# A nanobody at the loops of a thioredoxin-like fold

A site that mixes carboxylates, exposed backbone and hydrophobic side chains poses a chemical problem: a binder must cover the nonpolar groups while compensating the polar ones for the water they lose. A nanobody (VHH) faced such a site on a thioredoxin-like fold domain-containing protein from Gammaproteobacteria incertae sedis. All structures and binding effects described here were computed, not measured.

Target sequence: MTPAQNLQADAANARAQGLPILLVFSAAHCPFCDLLDEEILKPMMISGDYTDKVILRNVDLDEYDTITDFEGRKSDPASLAQQYDINMTPTMLLLDPRGRELVKRIRGIGGAIEYFGADLDIEIDKARKKLRSREAAVSPLP

Starting nanobody: QVQLQESGGGLVQAGGSLRLSCAASGSTGIFIRAGWYRQAPGKQREFVAISRSRSTDYAGSVKGRFTISRDNAKNTVYLQMNSLEPEDTAVYYCNVRVSNRLYWGQGTQVTVSA

Folding the sequences together gives this model.
Amino acid sequence: MTPAQNLQADAANARAQGLPILLVFSAAHCPFCDLLDEEILKPMMISGDYTDKVILRNVDLDEYDTITDFEGRKSDPASLAQQYDINMTPTMLLLDPRGRELVKRIRGIGGAIEYFGADLDIEIDKARKKLRSREAAVSPLP
Amino acid sequence: QVQLQESGGGLVQAGGSLRLSCAASGSTGIFIRAGWYRQAPGKQREFVAISRSRSTDYAGSVKGRFTISRDNAKNTVYLQMNSLEPEDTAVYYCNVRVSNRLYWGQGTQVTVSA
């Protein structure tokens, strides 16, 4: 997974392409994080099928490196987790370019892993539709 | 459920020392990692120190002055703060990860007067 480093820059890219950001909070020594990455997220990204659907970024909660937040301020993995009230791993957020949640967050891996990929695909599509609706509401109105 | 309680904060003159404690209670496992963060008024929360199983690291502004340590028998994480400066004034928070869960303390105030 691509580590989050500058969410403000990621937001600019997301805005230009009309894409949501999938922000994954993970950690080492986390079996469900390993399962999510190996069985779902890596195949998703390697396939190339999601290049025009979502921007994927990872936040490793055991690290402390600086991450520029959506407002351009200095942050770090634990402080971002605090900002979003993240208290378990894995947790996935589907965010708009302002860092606001587009759909209900996903905690852990629900159900059987073989169906989770399809469930995540559905949530990405919901997030994309919500993003287009939200951007239409912000556009100049007649 | 794990609960964290910080203590040891207070008012101290510049050049002084304080030792912060963060005690965990409830059903706890081994801390995969433990850390200290701080937040000054009007500023973002910032990293101070982290202890992982084989490493410790510090923010550049506190390196050489602060020492993180822990006592596994007491489920407690410490921050020894020496040579305190007014710029160290903040609410200090401990943060620990146990298994797949992340916990924050409620914070303890440290005020360093000139």

Numbering ran sequentially along each chain, without an antibody scheme. In the starting model, the binder's CDR1 and CDR2 met the target loop from L61 to Y64. CDR3 also reached target D62, along with the loops around A28 and N87, while framework residues lay against target Y64, R73, A78 and Q82. Each variant was made from the best design so far and compared with it.

## The edges of CDR3 and CDR1

Predicted affinity for the target improved after R101F. The CDR3 arginine had only grazed target N87 and M88, whereas phenylalanine settled against M88. Methionine's flexible, polarizable side chain is a good partner for an aromatic ring, which probably explained the gain. R101F was carried forward.

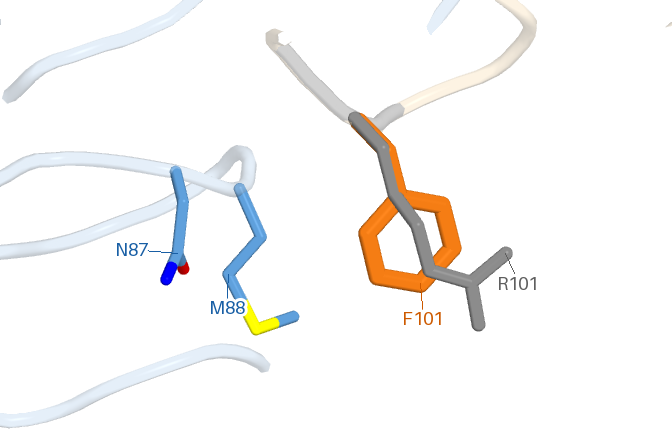
R101F beside target N87 and M88, with the old side chain gray, the new one orange and the target's residues blue. These views use one predicted model apiece and draw its polar contacts as dashes; a bond that most other predictions lack is treated as absent in the text.

I32F/L102V made for a worse predicted binder. In CDR1, F32 rested on target H29, where isoleucine had merely brushed H29 and D62, and binder R52 gained packing on D62. In CDR3, V102 kept leucine's packing and backbone hydrogen bond with target N87. These contacts did not explain the decline, and neither substitution could be blamed alone. Both were dropped.

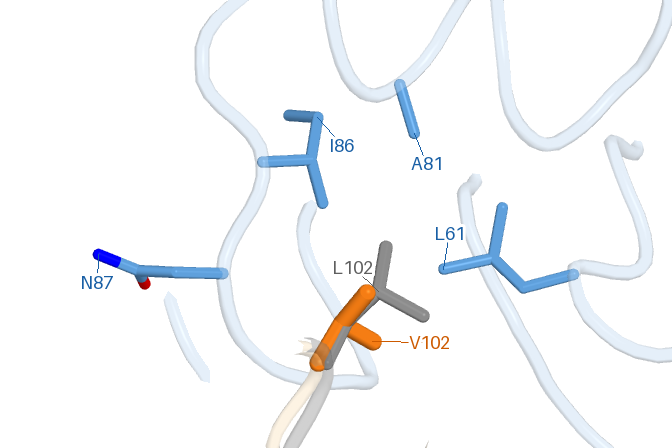
L102V among target L61, A81, I86 and N87.

## Along the D62–Y64 loop

The computed affinity of the D57M variant came out far behind the best design so far. The CDR2 aspartate had both lain against target Y64 and hydrogen-bonded to it. Methionine preserved only the packing, which suggested that the tyrosine needed a polar partner here. D57 stayed.

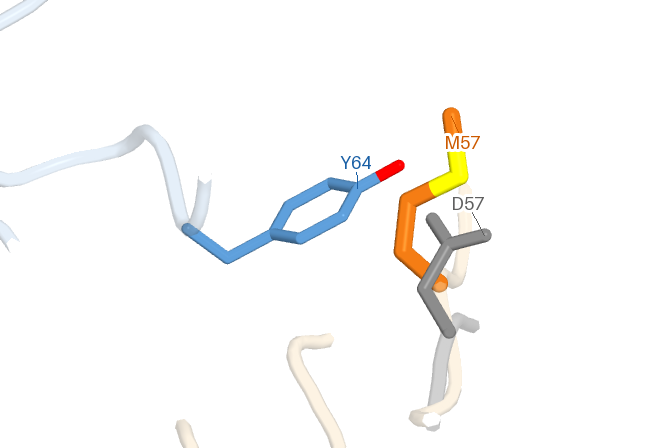
D57M next to target Y64.

After I32P, modelled affinity was reduced. Isoleucine's faint contacts with target H29 and D62 disappeared, and the neighbouring binder residue R33 lost its salt bridge to D62. Proline restricts the backbone and may have shifted that arginine, so even a residue making little contact could matter. The proline was not kept.

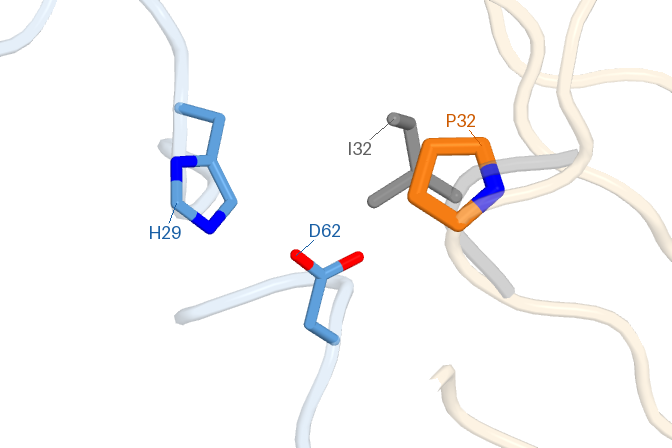
I32P near target H29 and D62.

R52G was predicted to make a far worse binder. This CDR2 arginine had donated a hydrogen bond to the backbone of target D62 and formed a salt bridge with E63, while glycine made no lasting contact. A long cationic side chain apparently suited this acidic loop, and R52 was retained.

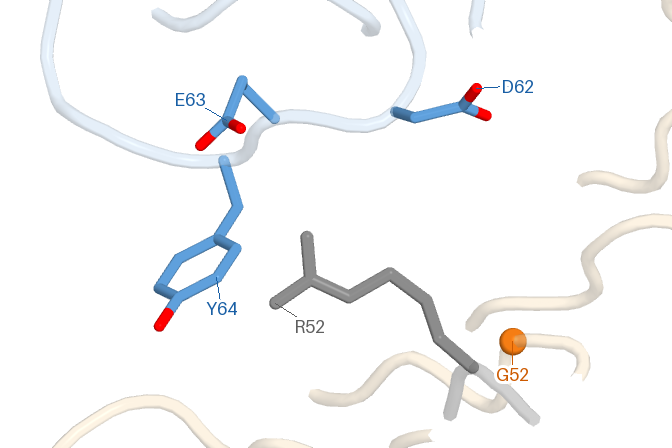
R52G opposite target D62, E63 and Y64.

## CDR3 against N87–T89

The L102I variant came out about even with the best design so far in predicted affinity. Isoleucine maintained the packing and backbone hydrogen bond with target N87 and also reached L61. The added hydrophobic contact brought no evident benefit, so leucine remained.

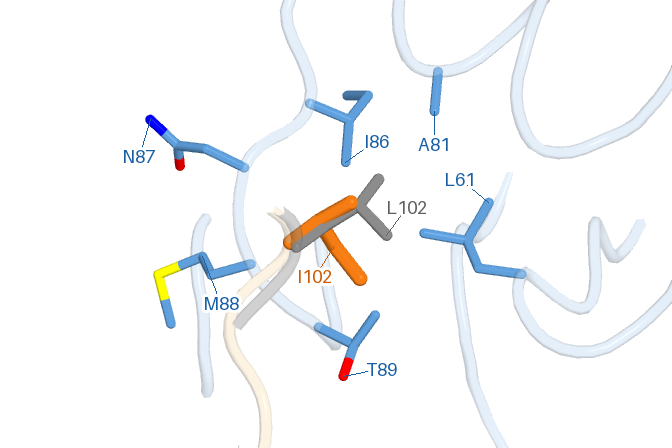
L102I among target L61, A81, I86, N87, M88 and T89.

Expected affinity was essentially unchanged after F101L/L102F. L101 still lay against target M88, and F102 kept the contacts with N87 while extending to L61 and T89. The packing of binder R97 moved from target A27 to D62. The substitutions might each have been neutral or might have offset one another, and the pair was not adopted.

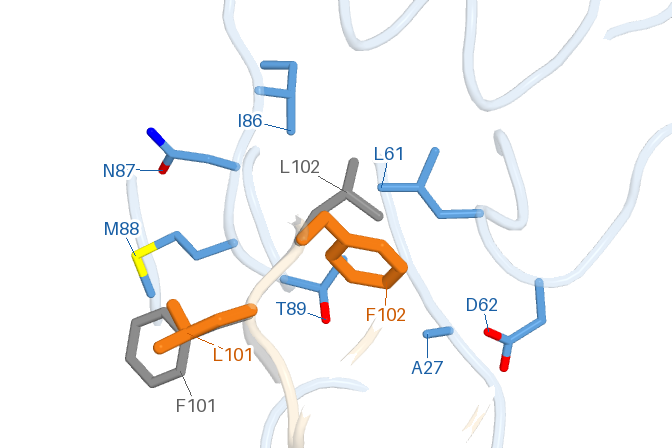
F101L/L102F with target A27, L61, D62, N87, M88 and T89.

## The side chains facing Y64 and D62

I50F made for a much worse binder in the prediction. The CDR2 isoleucine had rested against target Y64, but the variant could not be placed reliably on the target, leaving its contacts unknown. The larger ring may have been too bulky for the space. I50 stayed.

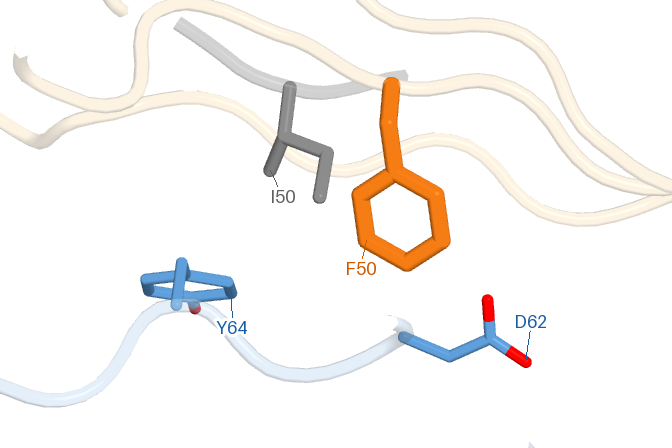
I50F beside target D62 and Y64.

The R97K variant fell far behind the best design so far in computed affinity. The CDR3 arginine had linked separate target loops, touching A27, hydrogen-bonding to the backbone of A28 and pairing with the charge of D62. No trustworthy pose emerged for the variant, which was discarded. Since lysine preserved the charge, arginine's reach and its flat, hydrogen-bonding guanidinium group probably mattered too.

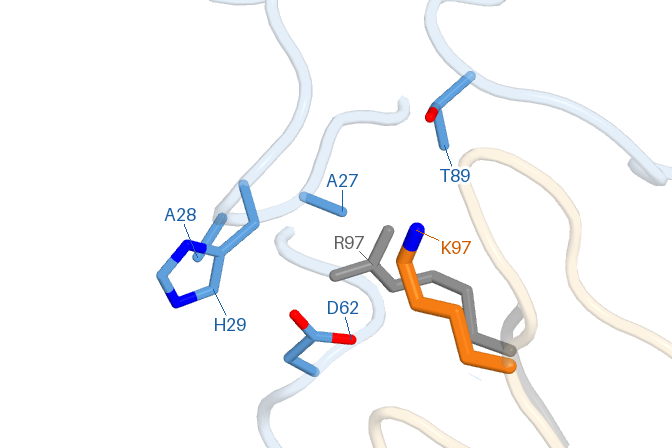
R97K laid onto the earlier design's pose, with target A27, A28, H29, D62 and T89.

Predicted affinity dropped sharply after R33Y. Tyrosine kept the CDR1 arginine's hydrogen bond to the backbone of target L61 and lay against L61 and D62, but it could not supply the salt bridge to D62. Binder R52 also lost its salt bridge to target E63. Packing seemed a poor replacement for charge pairing here, and R33 was retained.

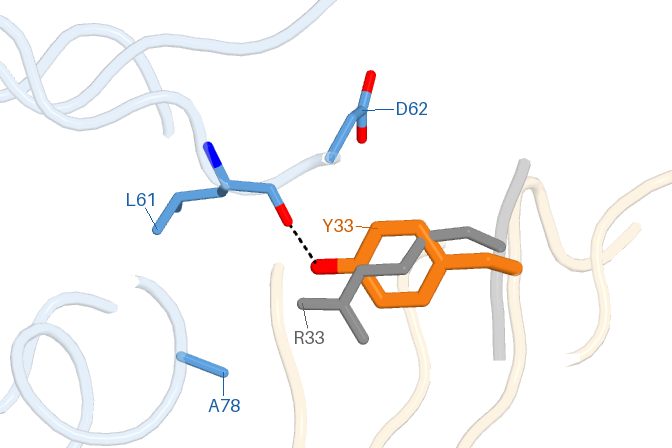
R33Y with target L61, D62 and A78.

## The nonpolar surfaces of L61, M88 and Y64

I32L/L102F made for a better predicted binder. L32 had no persistent target contact, while F102 added packing against target L61 and T89 to the existing contacts with N87. Binder R97 gained a hydrogen bond to the backbone of target H29 and shifted its packing from A27 to D62. Binder N100 came against target C30 and gave up a hydrogen bond to T89, though their backbones stayed paired.

The broader reach of the ring was a plausible cause of the gain. However, L102F had brought no net benefit alongside F101L, and neither of the present substitutions was tested alone. Both were carried forward with R101F.

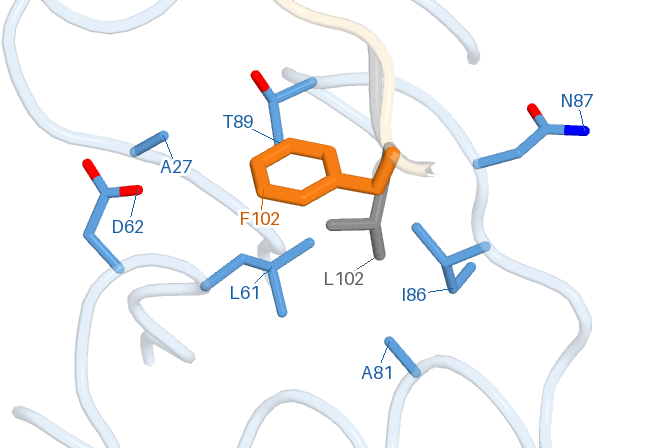
L102F among target A27, L61, D62, A81, I86, N87 and T89.

The modelled affinity of the F101W variant came out roughly level with the best design so far. Tryptophan covered target N87 as well as M88, but phenylalanine apparently already supplied the useful contact. F101 remained.

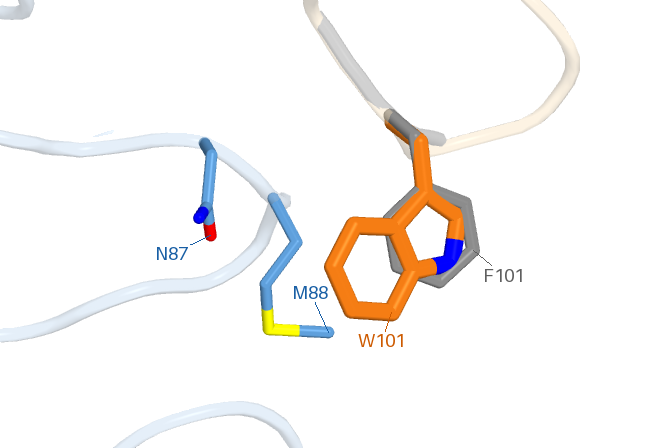
F101W against target N87 and M88.

After I50P, computed affinity was greatly reduced. Proline still touched target Y64, and binder R33 and S51 gained contacts with that tyrosine. Elsewhere the binder lost packing: D57 on target Y64, R97 on target D62 and F102 on target N87. Such scattered changes suggested that proline had distorted the backbone and altered how the nanobody sat. It was rejected.

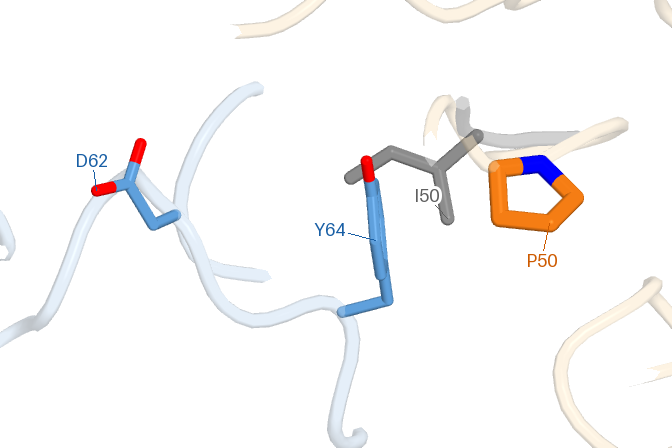
I50P near target D62 and Y64.

F101K was expected to make a worse binder. Lysine lost the close contact with target M88 and only skimmed it and N87, much as the original arginine had. This supported the inference that the methionine favored a hydrophobic neighbour over a charged one, and F101 was kept.

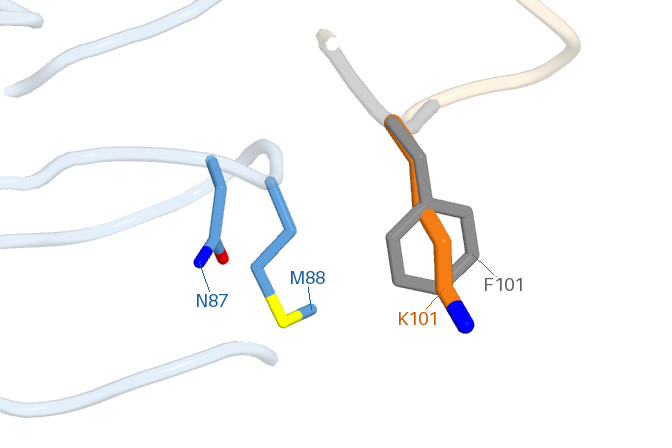
F101K beside target N87 and M88.

The I50D variant came out far behind the best design so far in predicted affinity. Aspartate still contacted target Y64, but binder R52 lost its salt bridge to target E63 and binder F102 its packing on target N87. A carboxylate was probably costly to bury so near an acidic loop. Isoleucine stayed, having outperformed aromatic, cyclic and acidic replacements.

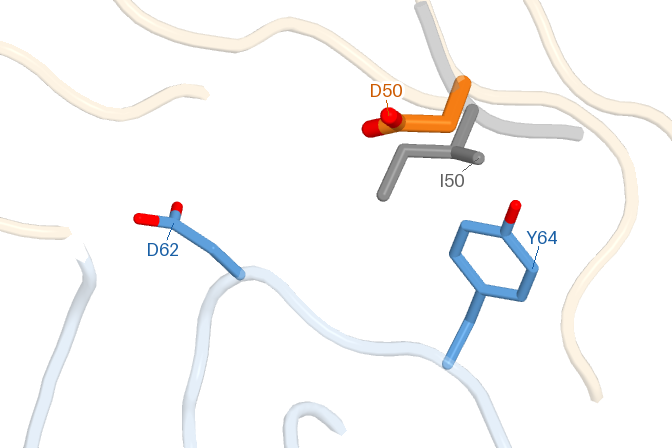
I50D facing target D62 and Y64.

## Polar side chains in CDR2 and CDR3

Modelled affinity improved after D57N. Asparagine made the same hydrogen bond and packing contact with target Y64, so contacts alone did not explain the gain. It plausibly relieved repulsion from target D62 and E63, or was easier to desolvate. Methionine had also removed the charge, but had sacrificed the hydrogen bond. D57N was carried forward.

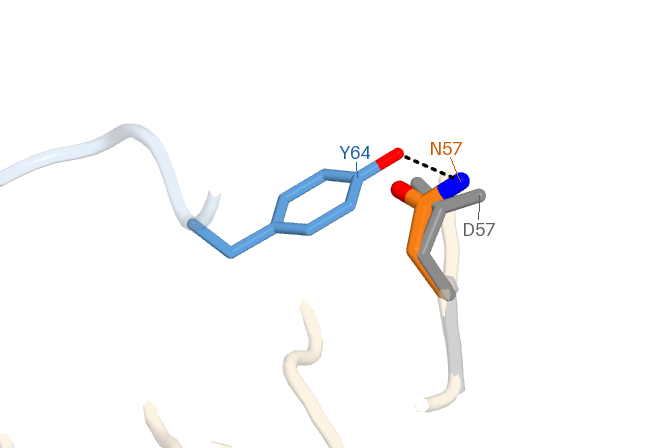
D57N next to target Y64.

N95S/R97G made for a far worse predicted binder. Binder N95 had scarcely reached target A78, whereas R97 had hydrogen-bonded to the backbones of target A28 and H29 and held D62 through packing and a salt bridge. Neither new residue engaged the target steadily. Nearby, binder R33, N100 and F102 gained contacts with target L61, T89 and A78, respectively, while N100 lost its packing on C30 and F102 on T89. Loss of the arginine was the likelier cause, given R97K, although N95S could have contributed. Both substitutions were discarded.

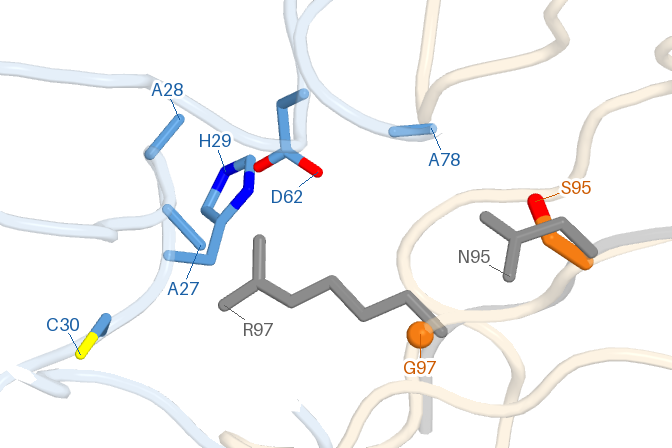
N95S/R97G with target A27, A28, H29, C30, D62 and A78.

## The interface as a whole

The best design overall carried I32L/D57N/R101F/L102F. It was predicted to bind far better than the starting nanobody, and its interface was modelled with confidence.

Final sequence: QVQLQESGGGLVQAGGSLRLSCAASGSTGIFLRAGWYRQAPGKQREFVAISRSRSTNYAGSVKGRFTISRDNAKNTVYLQMNSLEPEDTAVYYCNVRVSNFFYWGQGTQVTVSA

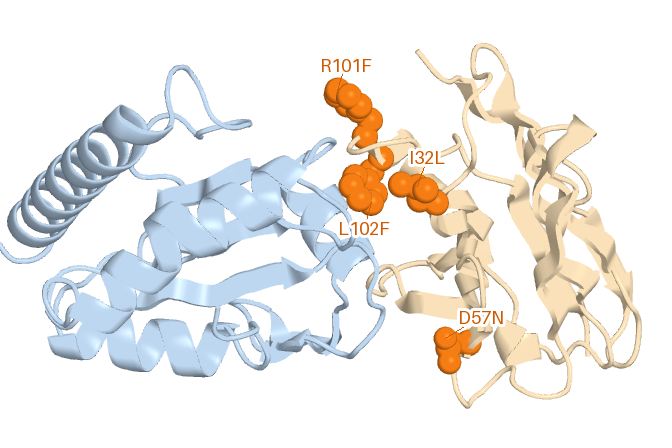
The final complex, with the target pale blue, the binder pale orange and the side chains that differ from the start as orange spheres.

The predictions favored arginines at binder positions 33, 52 and 97, each combining a salt bridge to target D62 or E63 with hydrogen bonding to the target backbone. Beside target Y64, they favored isoleucine at 50 and a neutral hydrogen-bonding side chain at 57. Binder positions 100 and 102 paired backbone to backbone with target T89 and N87, and an aromatic ring at 101 suited target M88. Phenylalanine at 102, reaching target L61 and T89, was favored in combination with leucine at 32. Framework residues Y37, Q44, R45, F47 and W104 completed the interface but were never varied.

The predictions argued against replacing any of those CDR arginines, even with lysine at 97. They also disfavored proline at 32 or 50, a bulky ring or negative charge at 50, a cation at 101, and a side chain at 57 that gave up the hydrogen bond to target Y64.